User: How does this minibinder sit on its target, a Brevundimonas phage protein of the HK97 gp10 family?

Target: MAKGGLEGVERLARKLARMTPAVRKAAGQEVFMQAEEMAAQMRSIAPRADEPNDGEKVRDHIHVEEGRLGDVSYVVISDAKDAKGRPKAARVELGHKASNGRHVEPSPSFYPVVRSSQKRVKRRITAAMRRAIKKEAGL

Starting binder: DDDDDDDDTFTFRIKLFGDGSAFALVDIDDDGILVLFIIYYDGDGSLRIVIFPAVADDDDNSDDVARSNVLKAVSSILFSRRRRR

This is the structural model for those sequences.
Amino acid sequence: MAKGGLEGVERLARKLARMTPAVRKAAGQEVFMQAEEMAAQMRSIAPRADEPNDGEKVRDHIHVEEGRLGDVSYVVISDAKDAKGRPKAARVELGHKASNGRHVEPSPSFYPVVRSSQKRVKRRITAAMRRAIKKEAGL
Amino acid sequence: DDDDDDDDTFTFRIKLFGDGSAFALVDIDDDGILVLFIIYYDGDGSLRIVIFPAVADDDDNSDDVARSNVLKAVSSILFSRRRRR
């Protein structure tokens, strides 16, 4: 019997199923608000003019989508493409070697926002869930 | 490499096979509420952060169980049945 991935999915699904509909709604609303705020912060520090414009700008292609597990998870996505249609966000973030052999320095916009906001994001989501849990318990 | 911050957050770095890397941040509070951040990219392409809130179950009462669950969740998210290009 295959185990690894299926066991992980089932365990995660159990954790999500322990949330009542009201708690799921409160969590999802707050996750969405926090994801949009993180995306805005990423746009504000994304590189704009440090390299010749080759295709799409990173700051213009940061957005939020619904996560794979439905109404409680959200994904912040940076998917700008270069002039050849290739996604470029990871190499802009982490640095890379250009086709002409030149090294391009990292221009991070994603990881700094995550690190600076993770405590606030966790606190806000947790508070929203706690309020919903207390309301369902009749307190 | 684990980061053990005083801030209610456990950080797990997950090395992906093939063309991606992921970072998972896990925080479990006293009420059994957890928030999972998964930061990854696929190929040389887009960067993604998945935010997962959940309620921990009885099996999540230790760091080792939480770490194992995080690794399994990351695998589930990254290697789903959908194909990506």

Reply: The binder's fourth strand pairs with the target's strand through backbone hydrogen bonds to Y74, V76 and S78. Its third strand lays hydrophobic side chains against the target's helices, and its acidic residues meet target K122 and R130. All structures and binding outcomes here are computed, not measured.

User: Each trial alters the best design so far, the template. Binder F23 has no steady contact, D27 forms a salt bridge with target K122, and I49 packs against target V76, F110 and V114. With F23E, D27L and I49A, is binding tighter, looser or the same?

Reply: Tighter, by prediction, so this becomes the template. E23 gains a salt bridge with target R115, L27 packs against K122, and A49 keeps its backbone bond and F110 contact. Binder I39 now reaches F110 too, perhaps using the freed space. No single change can take the credit.

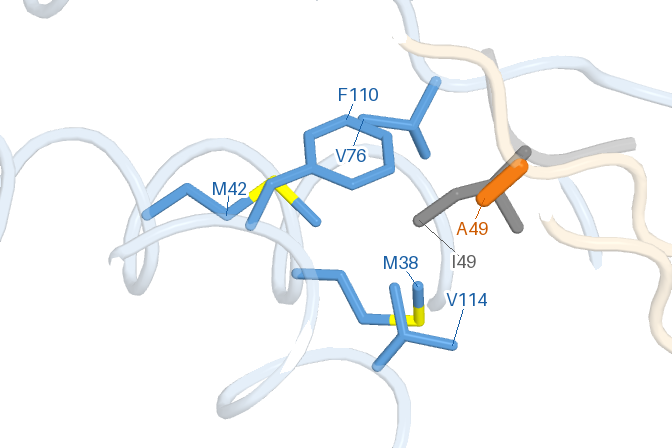
I49A near target V76, F110 and V114, with the old side chain gray, the new one orange and target residues blue. Throughout, dashed lines are the polar contacts of just the one model drawn; the text goes by what most predictions agree on, which may be fewer bonds.

User: Binder I39 rests against target F110, Y111 and V114. Does the binder bind better with I39P?

Reply: No, it is predicted to bind worse. Proline loses F110 and, lacking a backbone NH, probably disturbs the strand.

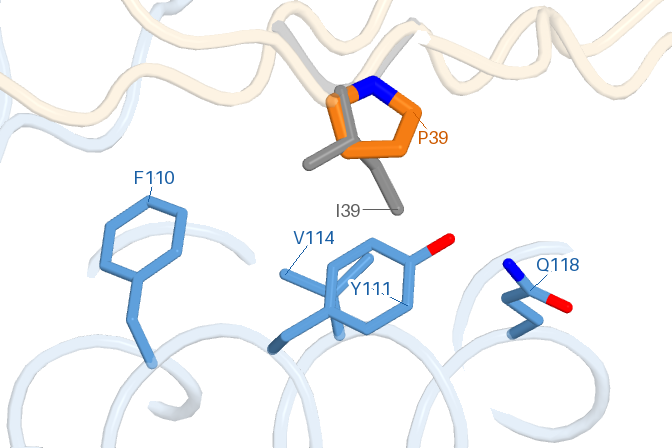
I39P beside target F110, Y111, V114 and Q118.

User: Binder D29 pairs with target R130. Would you expect D29W to help engagement?

Reply: No, the prediction is that it hinders engagement. Tryptophan gives up the salt bridge and finds no steady contact, suggesting this basic patch prefers an acid.

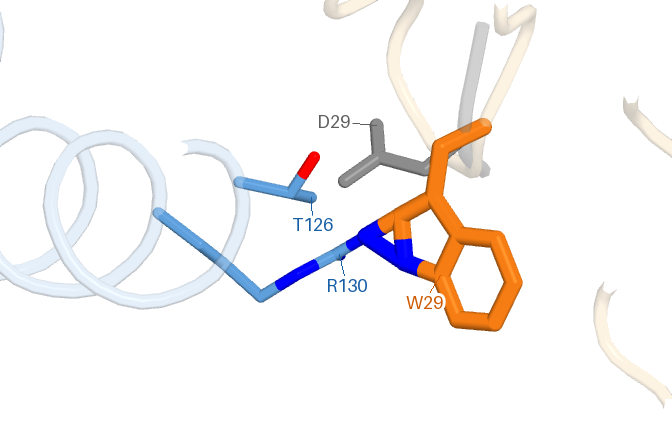
D29W near target T126 and R130.

User: Binder V35 contacts target I125, while A54 grazes M19 and M129. Is the binder improved by V35W and A54R?

Reply: It appears not; predicted binding is far worse, with no reliable pose. Either larger side chain could crowd the interface.

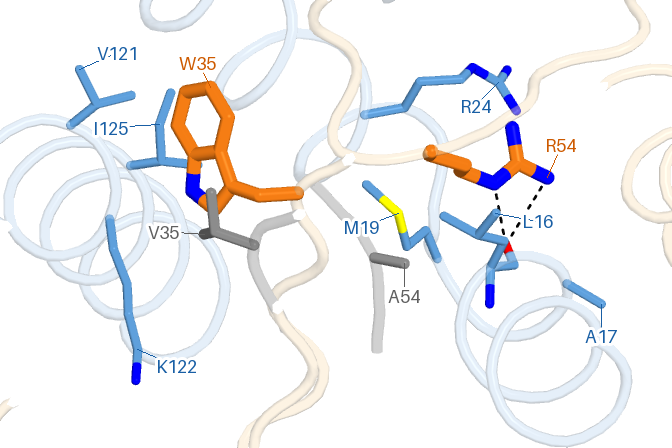
V35W and A54R among target residues including M19, K122 and I125.

User: Back to binder D29 and its bridge to target R130. What is your verdict on D29E?

Reply: About the same predicted binding, so the template stays. Glutamate keeps that bridge and reaches target K122 and T126. Retaining the charge seems to matter more than extending its reach.

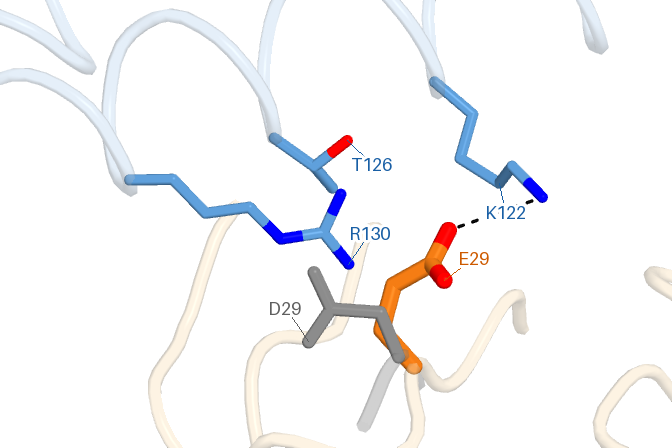
D29E with target K122, T126 and R130.

User: Binder I51 nestles among target V31, A35, M38 and V121, and D58 has no steady partner. Does it bind better with I51V and D58Q?

Reply: No, worse in the prediction. Valine keeps the backbone bond to target Y74 but packs only against V31, and Q58 finds no partner. An underfilled pocket is plausible, though neither change is tested alone.

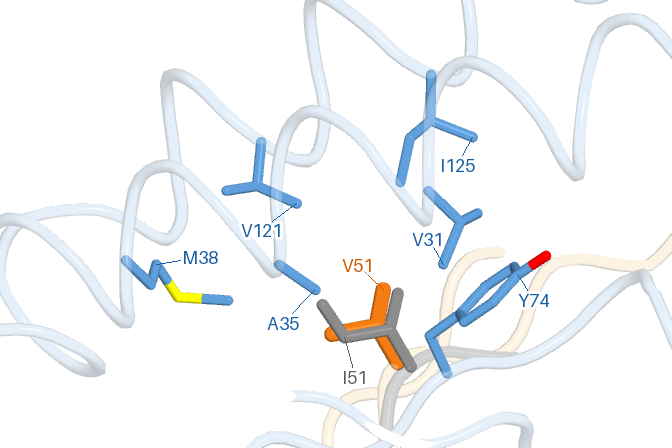
I51V near target V31, A35, M38 and V121.

User: Binder D44 brushes target P87, and R48 lies across V75 and I77. Should D44S and R48L help?

Reply: No, they are expected to hinder binding. Both keep their contacts, while binder I39 loses target F110 and binder Y41 loses L94. The contacts do not show which change is responsible.

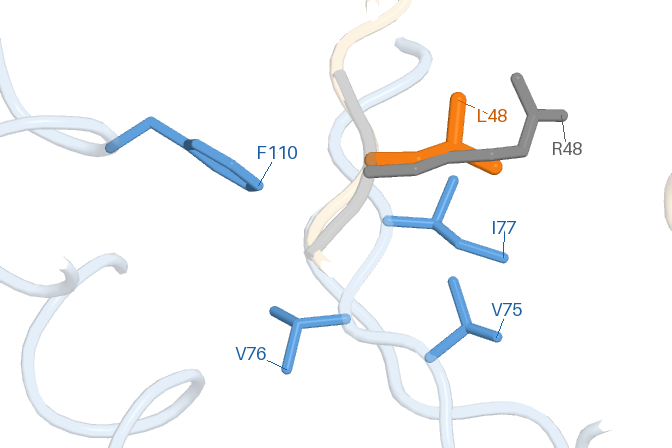
R48L beside target V75, V76 and I77.

User: Binder I51 occupies that hydrophobic pocket, and R81 sits near the like charge of target R68. Are I51T and R81W an improvement?

Reply: It appears not; predicted binding falls sharply, and no dependable pose emerges. A buried threonine hydroxyl may be costly, but the tryptophan could also contribute.

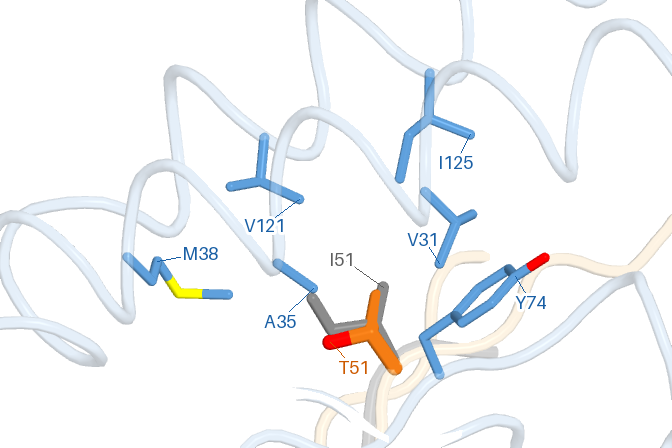
I51T near target V31, A35, M38 and Y74.

User: Binder R84 touches target R68, also a like charge. Tighter, looser or the same with R84I?

Reply: The same, roughly, as modelled, and the change is not kept. Isoleucine makes no steady contact, so any relief from repulsion may be offset by lost packing.

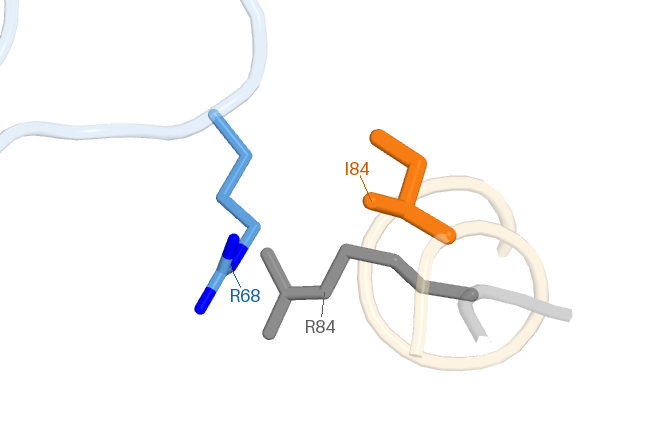
R84I near target R68.

User: Binder E23 bridges to target R115, and P53 touches V31 and V72. Is binding better with E23Y and P53W?

Reply: No, predicted binding is worse. W53 adds contacts including target M19, R24 and M129, while Y23 trades its salt bridge for packing on Y111. The lost charge pair or the added bulk may outweigh the new contacts.

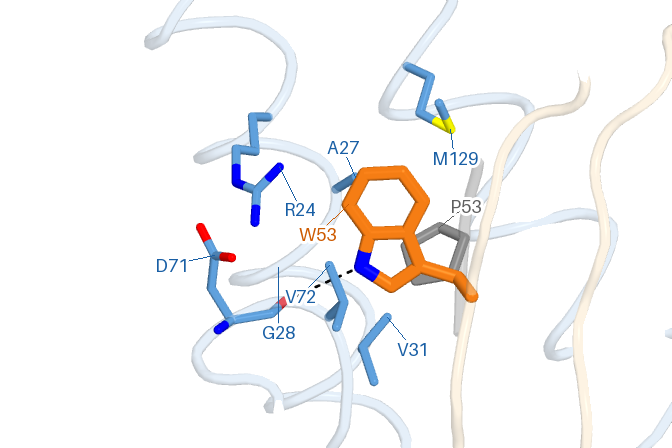
P53W among target R24, A27, V31, V72 and M129.

User: Neither binder F17 nor D60 steadily touches the target in this template. Would you expect F17S and D60Q to help?

Reply: Yes, the predicted gain is large, making this the new template. Neither new residue has a steady contact either, and small shifts around target L69 and V121 do not explain the result. An effect on the binder's own fold is possible.

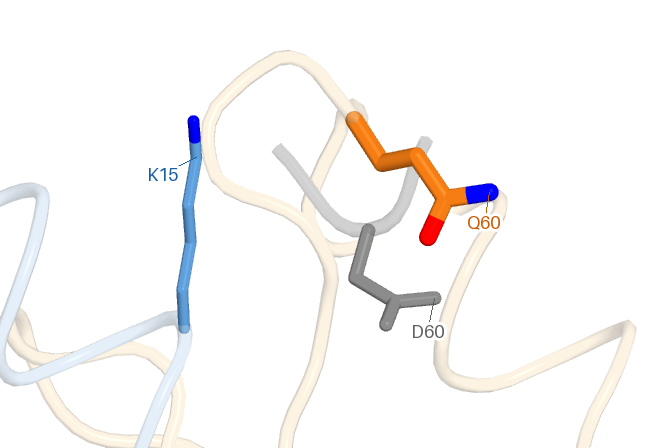
D60Q near target K15.

User: Binder D4 has no steady partner, and I51 contacts target V31, A35 and M38. Is the design improved by D4F and I51L?

Reply: It appears not; modelled binding is much worse. F4 reaches target K119, but L51 keeps only M38 of those three, and binder D7 and D29 lose their bridges to K122. Leucine's different branching may fit poorly, though D4F could share the blame.

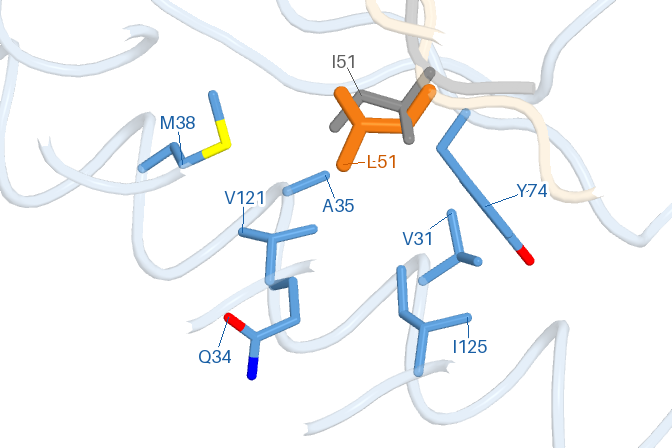
I51L near target V31, A35 and M38.

User: Binder F52 lies against target L69 and S73. What is your verdict on F52Q?

Reply: Tighter, in the prediction, and it becomes the template. Glutamine touches the same residues, so the contacts give no clear reason. A polar side chain may suit a partly exposed position.

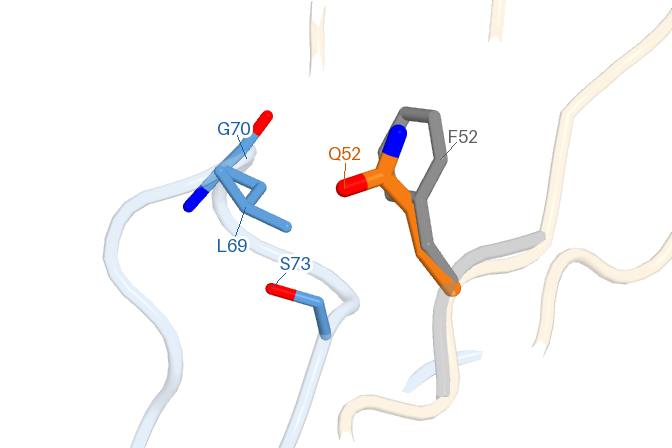
F52Q beside target L69, G70 and S73.

User: Binder I39 still contacts target F110, Y111 and V114. Does this template bind better with I39P?

Reply: No, far worse by prediction. Proline retains only V114, and binder E23 loses its bridge to target R115, consistent with a distortion spreading across the sheet.

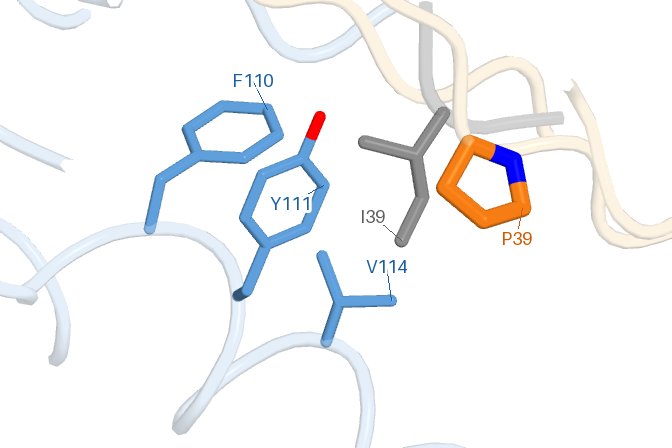
I39P with target F110, Y111 and V114.

User: Binder I28 grazes target K122, S76 grazes R68, and F79 has no steady contact. Should I28F, S76K and F79E help engagement?

Reply: No, they should hinder it, according to the prediction. F28 makes a backbone hydrogen bond to target K122, K76 touches L69, and E79 finds no partner. Binder D7 and D29 lose their K122 salt bridges, which may account for the decline.

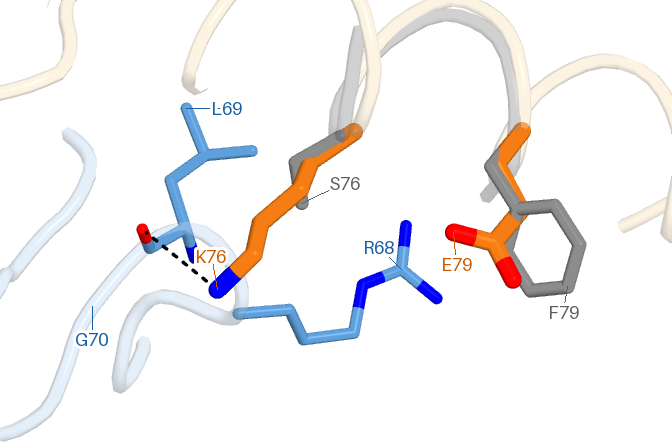
S76K and F79E near target R68, L69 and G70.

User: Binder G45 forms backbone hydrogen bonds with target A89 and A90. Is G45V an improvement?

Reply: It appears not; predicted binding is far worse, without a trustworthy pose. This loop probably needs glycine's small size or its unusual backbone angles.

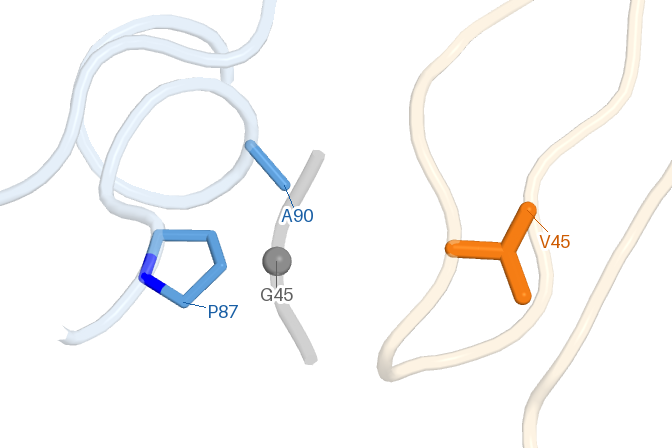
G45V laid onto the template's pose, near target P87 and A90.

User: Binder I28 skims target K122, D30 has no steady partner, and I39 sits against F110, Y111 and V114. Tighter, looser or the same with I28F, D30E and I39P?

Reply: Much looser, as predicted, with no convincing pose. Proline is the likeliest cause, given its results alone, though the other changes may contribute.

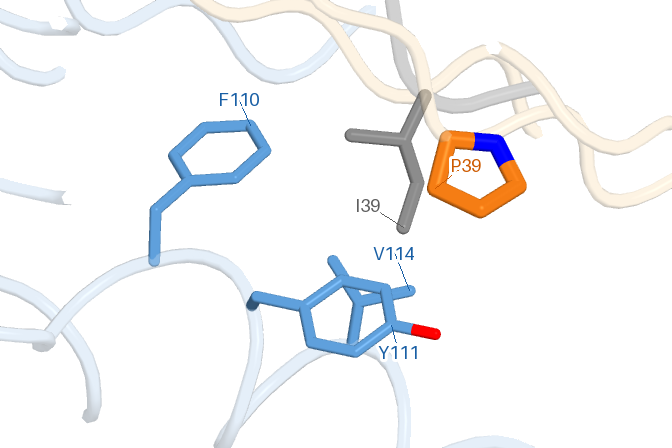
I39P near target F110, Y111 and V114.

User: Which design comes out best overall?

Reply: The one carrying F17S, F23E, D27L, I49A, F52Q and D60Q. It is predicted to bind far better than the start, with a confidently modelled interface.

Final binder: DDDDDDDDTFTFRIKLSGDGSAEALVLIDDDGILVLFIIYYDGDGSLRAVIQPAVADDDQNSDDVARSNVLKAVSSILFSRRRRR

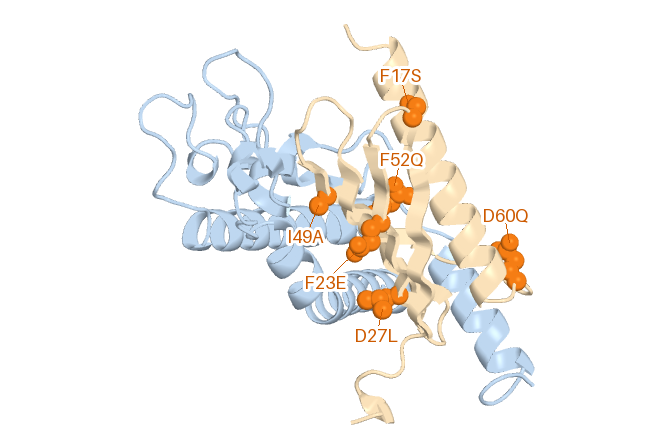
The final complex, with the target pale blue, the binder pale orange and side chains that differ from the start as orange spheres.

User: What does this target want from a binder?

Reply: The predictions favor a strand whose positions 47, 49 and 51 pair with target S78, V76 and Y74, preceded by glycine at 45. They favor hydrophobic side chains against the target's helices, especially I39 against F110, Y111 and V114, and probably I51 against V31, A35 and M38. Binder I33, V35, F37 and L47 extend that surface.

Around it, the best design places acids at 7, 23, 29 and 31 to meet target K122, R115 and R130; at 29, aspartate and glutamate serve about equally. Glutamine is favored over phenylalanine at 52, while L27, A49, S17 and Q60 are supported only in combination.

The predictions argue against proline at 39, valine at 45 and tryptophan at 29. Less certainly, because other changes accompany them, they discourage replacing I51 or adding bulk at 35, 53 and 54.